The surface this binder covers is a patch of helices and connecting loops, with exposed nonpolar side chains among charged ones. It belongs to an HTH cro/C1-type domain-containing protein from the Terrabacteria group.

Here is the target: MVYNDKKFKFDPEIKQVIAANIRKFRLEKGYTQEQLAVYTERSPEFVRRIESELGERGFSIETLYRISVVLEKDVGEFFKKNNK

And here is our starting minibinder, 93 residues long: SEAEEVEREIEELMAEVEKATSPKELRSLIAQFVKKNVSPGTLASVLEGQKNLKGDDGDDADEAENPEKVVMGYRQMAKALADKVREEIRARQ

Co-folded model of the target and the binder:
Amino acid sequence: MVYNDKKFKFDPEIKQVIAANIRKFRLEKGYTQEQLAVYTERSPEFVRRIESELGERGFSIETLYRISVVLEKDVGEFFKKNNK
Amino acid sequence: SEAEEVEREIEELMAEVEKATSPKELRSLIAQFVKKNVSPGTLASVLEGQKNLKGDDGDDADEAENPEKVVMGYRQMAKALADKVREEIRARQ
């Protein structure tokens, strides 16, 4: 999506950064998306949403925290751009 | 002996699943069982069979809309996992 000049237009890059970090850290643990969903005690449909390219629906800060616990990362790590 | 331990854990899972009354409890019981006893391939196979169940689940659903339907779905998932694991352990003997 092209960013327009509206001050509060949501920046899709933030979602992409978080999704990319979730994928990276999940793969470092050797987990499938199904394992991540189950280990965070979330529904099976949750996996489809968290790593979607478009991120049609978000997820809560609580869900991100659960992901951080399972993947053994500080929550802040998910907001960092990944150069790899 | 490995088969006996897995069978015992299946029995424990299903006993707890029968008593559980909330999706939160069921998801926790399933997570504990899967971490110990379920391969990634088996998990993926069972979850594919569960995609046809309609309902709000996961983060944005809050589980308030129809908790009884969600509970039944998770009970079915737990049974499917247990049946598949039991089948696999018996095939290795």

Every structure and outcome we discuss comes from computation, with no assay behind it. Each variant is built on the best design so far and compared with it, and all substitutions are in the binder.

## Leu43 and Tyr74

We begin with histidine in place of Leu43 and tryptophan in place of Tyr74. The predicted verdict is a badly impaired binder. Leu43 rests on the target's Glu34, Gln35 and Val38, and Tyr74 on its Pro44, but the variant has no reliable placement. Added polarity at one contact or bulk at the other could be responsible.

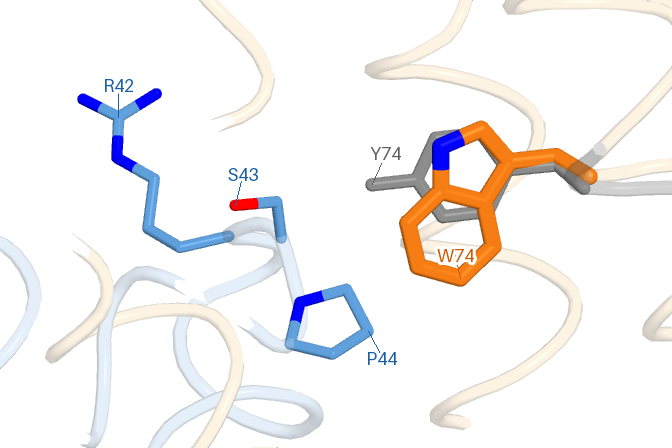
Tryptophan in place of Tyr74 near the target's Arg42, Ser43 and Pro44, with the old side chain gray, the new one orange and target residues blue. Throughout, dashed lines are the polar contacts of just the one model drawn; some don't hold up in repeat predictions, and the text doesn't count them.

## Ala44 and Asp60

With isoleucine in place of Ala44 and asparagine in place of Asp60, predicted affinity drops sharply. The docking becomes uncertain. Ala44 lies against the target's Glu34, where a branched side chain may not fit. Asp60 has no steady contact in this design, though its charge could still matter.

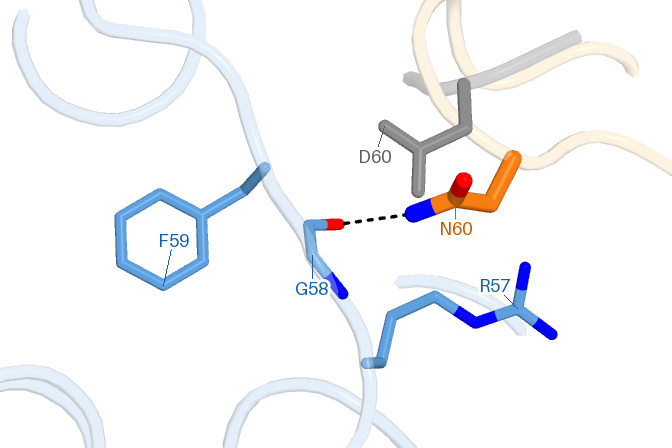
Asparagine in place of Asp60, with the target's Arg57, Gly58 and Phe59.

## Ser28 and Ala31

As I read the prediction, asparagine in place of Ser28 with tyrosine in place of Ala31 is a large loss for binding. No dependable complex emerges. Ser28 only grazes the target's Glu41, while Ala31 sits against Val38 and Glu41, so I suspect there is too little room for a ring.

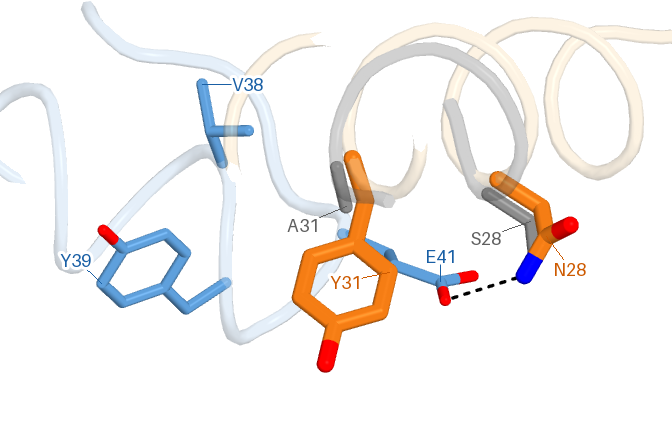
Tyrosine in place of Ala31 and asparagine in place of Ser28, with the target's Val38, Tyr39 and Glu41.

## Arg27 and Val34

Glutamine in place of Arg27, together with isoleucine in place of Val34, greatly weakens modelled binding. Arg27 lies along the target's Glu41 and Arg42, hydrogen bonding to the Glu41 backbone, and Val34 meets Val38. The variant finds no settled position, perhaps because glutamine lacks arginine's reach and charge, or because isoleucine crowds its neighbour.

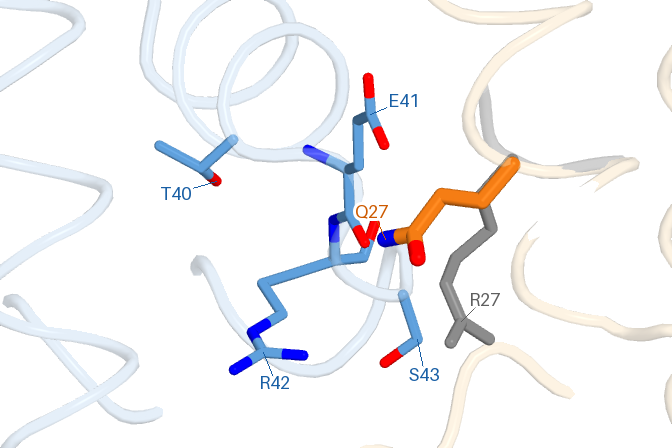
Glutamine in place of Arg27, with the target's Thr40, Glu41, Arg42 and Ser43.

## Lys35 and Ala61

Next come arginine in place of Lys35 and glycine in place of Ala61. The computed verdict is a much improved binder, and we carry both forward. Lysine simply leans on the target's Tyr39. Arginine, with its broad charged tip, hydrogen bonds to that residue's backbone and forms a salt bridge with Glu41, despite the like charge of the target's Arg66 nearby.

The binder also shifts. Its Val34 and Leu43 reach Tyr39, and its Pro40 backbone hydrogen bonds to Gln35, while Arg27 gives up its hydrogen bond and Ala31 leaves Val38. Position 61 has no steady contact either way, but glycine might free the loop, so arginine cannot take sole credit.

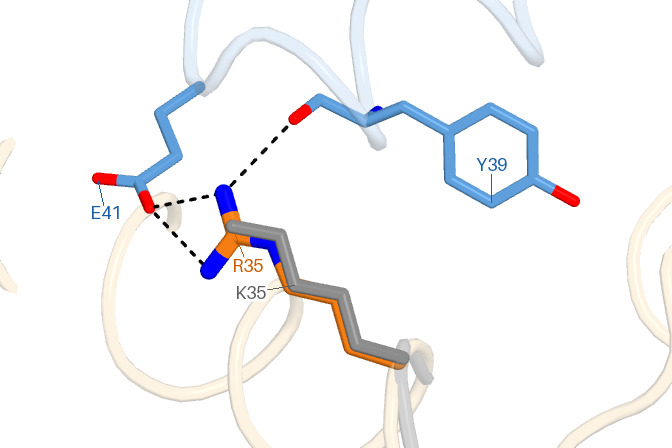
Arginine in place of Lys35, with the target's Tyr39 and Glu41.

## Leu53 and Asp59

With glutamine in place of Leu53 and isoleucine in place of Asp59, expected affinity falls steeply. In the shifted pose, Asp59 touches the target's Phe46 and forms a salt bridge with Arg57. Isoleucine cannot pair with that charge and merely brushes Arg49 and Arg57. Position 53 loses its faint contact with the target's Pro44, and the binder's Gly58 loses a backbone hydrogen bond to Ser43, suggesting a loosened loop.

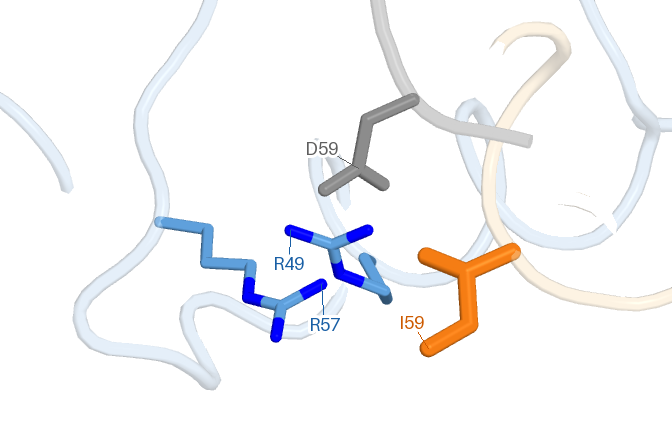
Isoleucine in place of Asp59, with the target's Arg49 and Arg57.

## Arg27 and Leu43

To my eye, leucine in place of Arg27 with methionine in place of Leu43 is a heavy predicted loss. Arg27 contacts the target's Glu41 and Arg42, and Leu43 its Gln35, Val38 and Tyr39. The variant cannot be placed with confidence. Leucine may suit that charged edge poorly, and methionine, though nonpolar, has a different shape.

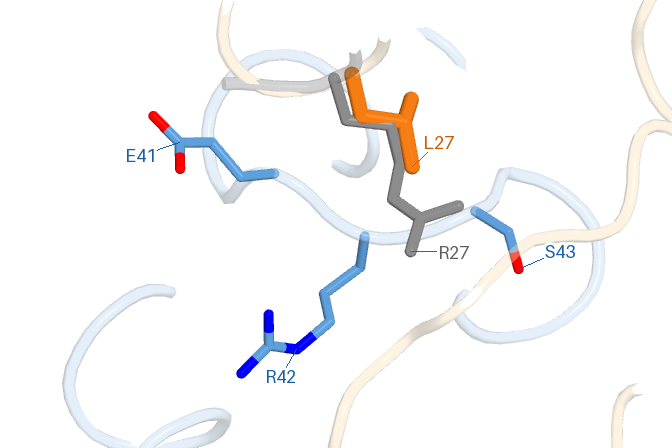
Leucine in place of Arg27, with the target's Glu41, Arg42 and Ser43.

## Leu47 and Asp57

Tryptophan in place of Leu47, with tyrosine in place of Asp57, strongly weakens predicted binding. Leucine covers the target's Glu34, Gln35 and Val38, whereas tryptophan trades Gln35 for Ser43 and Pro44. Tyrosine loses aspartate's contact with the target's Glu45 and only skims Ser43 and Arg57. The binder's Arg27 regains its hydrogen bond, but Arg35 loses its salt bridge, as though the rings nudge the interface out of register.

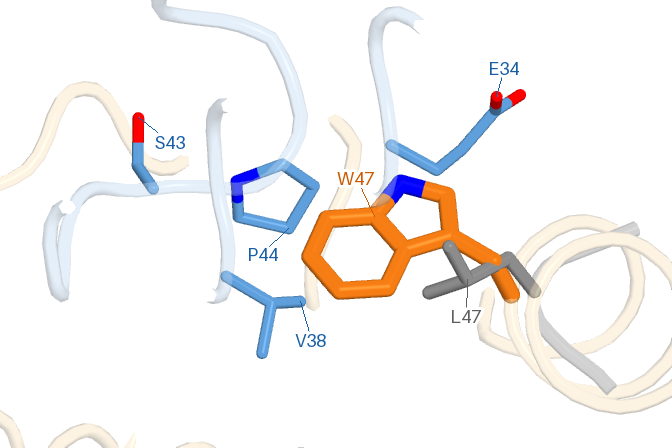
Tryptophan in place of Leu47, with the target's Glu34, Val38, Ser43 and Pro44.

## Leu53 and Asp59 again

Now take lysine in place of Leu53 and proline in place of Asp59. The modelled verdict is a severely impaired binder. Proline keeps contact with the target's Phe46 but cannot bridge to Arg57, and lysine makes no steady contact. Farther away, the binder's Arg35 loses both its hydrogen bond and its salt bridge, which Arg27's recovered hydrogen bond apparently cannot offset.

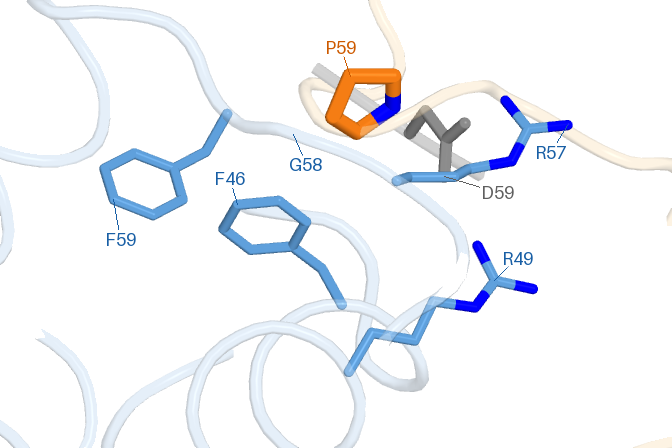
Proline in place of Asp59, with the target's Phe46, Arg49, Arg57 and Phe59.

## Ile30 and Asp59

With aspartate in place of Ile30 and glutamate in place of Asp59, computed affinity is far lower. No clear binding arrangement remains. Ile30 hardly reaches the target's Val38, but a charge there might disturb the binder's own packing. Glutamate keeps the charge that pairs with the target's Arg57, though at greater length. We cannot separate the two effects.

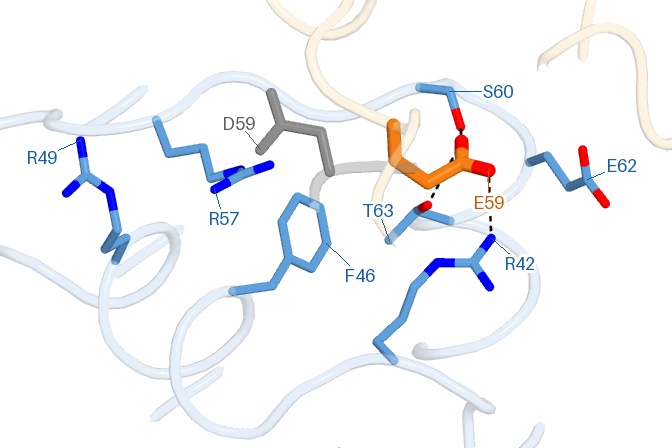
Glutamate in place of Asp59, with target residues including Arg42, Phe46, Arg49 and Arg57.

## Arg27 and Arg35

I read valine in place of Arg27, with lysine in place of Arg35, as a major loss in predicted binding. The pose is now in doubt. Valine is probably too short to follow arginine along the target's Glu41 and Arg42. Lysine, back in the starting design, made neither of Arg35's polar links to Tyr39 and Glu41.

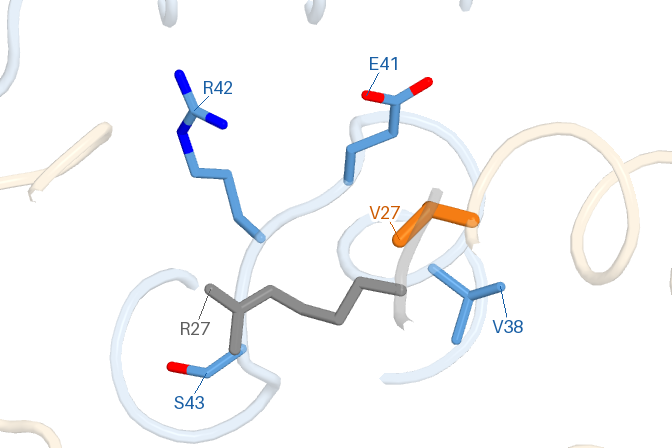
Valine in place of Arg27, with the target's Val38, Glu41, Arg42 and Ser43.

## Arg27 and Leu47

Histidine in place of Arg27, plus tyrosine in place of Leu47, is expected to weaken binding greatly. The model gives no trustworthy placement. Histidine is shorter than arginine and mostly uncharged, perhaps a poor partner for the target's Glu41. Tyrosine puts a rigid ring where leucine fits against Glu34, Gln35 and Val38.

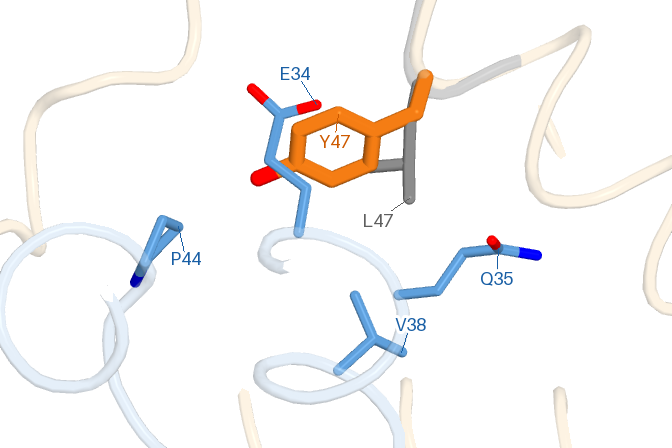
Tyrosine in place of Leu47, with the target's Glu34, Gln35, Val38 and Pro44.

## Arg35 and Asp56

For tyrosine in place of Arg35 and histidine in place of Asp56, the predicted verdict is an impaired binder. Tyrosine rests on the target's Tyr39 and keeps the hydrogen bond to its backbone, but the Glu41 salt bridge goes. Histidine exchanges aspartate's contacts with the target's Ser43 and Pro44 for a glancing one with Glu45, and the binder's Gly58 loses its hydrogen bond. Either site could account for the decline.

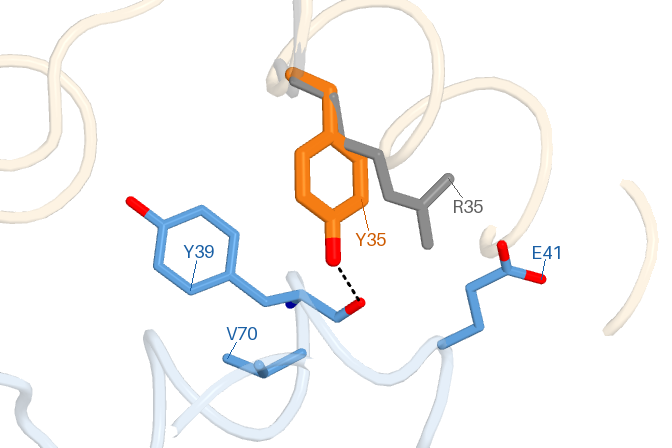
Tyrosine in place of Arg35, with the target's Tyr39, Glu41 and Val70.

## Glu4 and Ala31

With alanine in place of Glu4 and glycine in place of Ala31, predicted affinity increases, and both substitutions join the best design so far. Position 4 has no steady target contact before or after. Ala31 presses on the target's Glu41, while glycine only grazes Val38 and Glu41. The binder's Arg35 also no longer sits close to the target's Arg66. Less crowding or repulsion might help, but the contacts do not settle it.

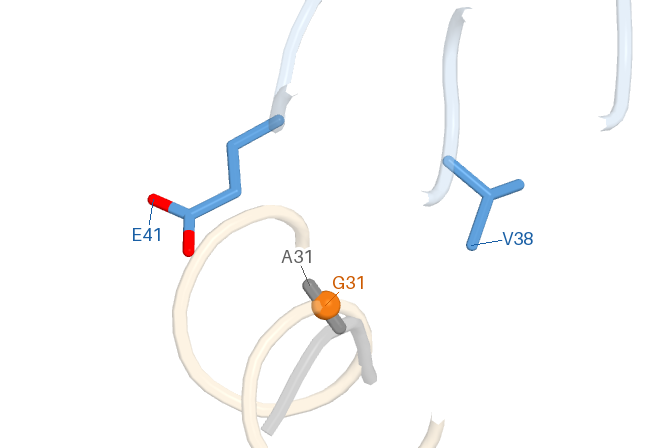
Glycine in place of Ala31, with the target's Val38 and Glu41.

## Val34 and Gln50

The way I see it, alanine in place of Val34 with valine in place of Gln50 is a loss for modelled binding. Alanine scarcely reaches the target's Val38 and Tyr39, which Val34 covers. Position 50 makes no steady contact in either form, yet the binder's Asp56 and Gly58 both let go of the target's Ser43.

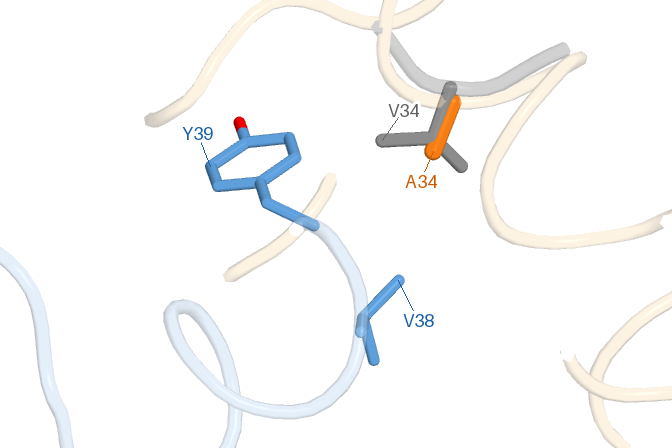
Alanine in place of Val34, with the target's Val38 and Tyr39.

## Val34 and Met77

Alanine in place of Val34, now with leucine in place of Met77, leaves predicted binding about as it is, so we keep the earlier design. Contact thins between position 34 and the target's Val38 and Tyr39, and between position 77 and Val38, while the binder's Ala44 gains a contact with Gln35. Alanine can evidently be accommodated, so the previous loss may owe something to valine at position 50.

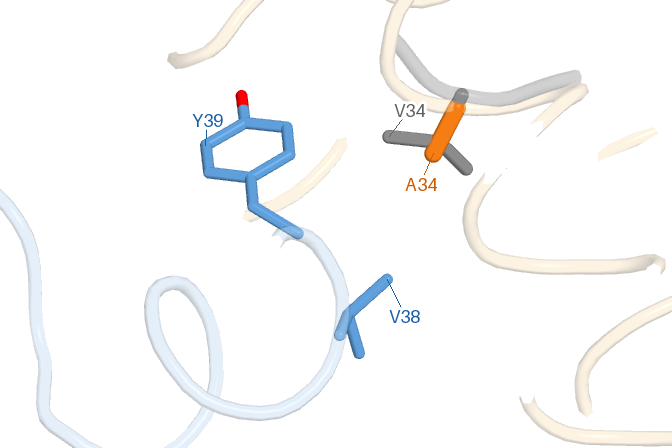
Alanine in place of Val34, shown beside the target's Val38 and Tyr39.

## Leu47 and Asp60

For lysine in place of Leu47 and tyrosine in place of Asp60, the computed verdict is a greatly impaired binder. The complex has no convincing arrangement. In the best design so far, Asp60 forms a salt bridge with the target's Arg42, hydrogen bonds to Ser60 and Thr63, and nestles against Phe46 and Phe59. Tyrosine is unlikely to reproduce that network, and lysine brings a charge to leucine's place beside the target's Val38.

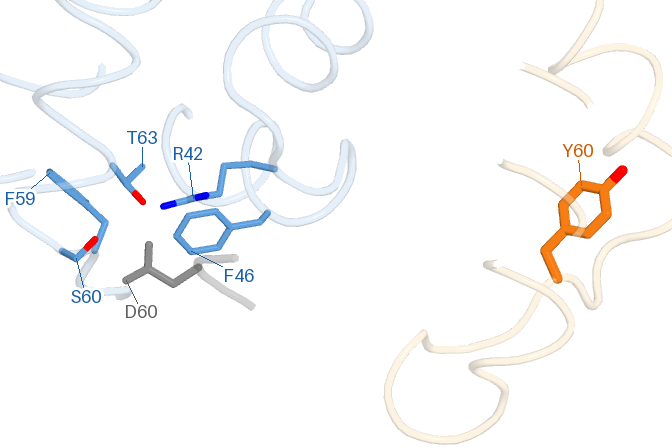
Tyrosine in place of Asp60, with the target's Arg42, Phe46, Phe59, Ser60 and Thr63.

## What this target wants

The best design overall carries Ala4, Gly31, Arg35 and Gly61. It has a confidently modelled interface and is predicted to bind far better than the start.

Its sequence is: SEAAEVEREIEELMAEVEKATSPKELRSLIGQFVRKNVSPGTLASVLEGQKNLKGDDGDDGDEAENPEKVVMGYRQMAKALADKVREEIRARQ

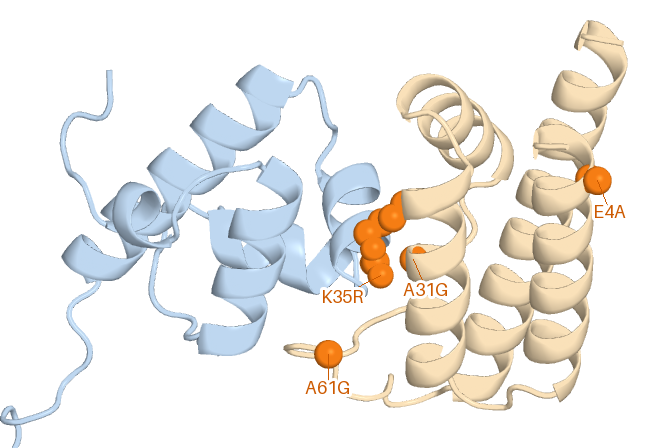
The whole final complex, with the target pale blue, the binder pale orange and the side chains that differ from the start as orange spheres.

Substitutions always came in pairs, so lessons about single positions are inferences. The predictions favor leucines at binder positions 43 and 47, over the target's Gln35 and Val38. Val34 and Met77 add nonpolar contact but seem more forgiving. Around the target's Glu41, they favor arginine at binder positions 27 and 35, the latter supplying a salt bridge, and very little side chain at 31.

In the binder's loop, they favor aspartate at 59 for the target's Arg57 and at 60 for its Arg42, Ser60 and Thr63, with binder residues Asp56 and Gly58 holding Ser43. They disfavor rings at binder positions 31 and 47, polar replacements for the interface leucines, shorter side chains at 27, and removal of the loop's negative charges.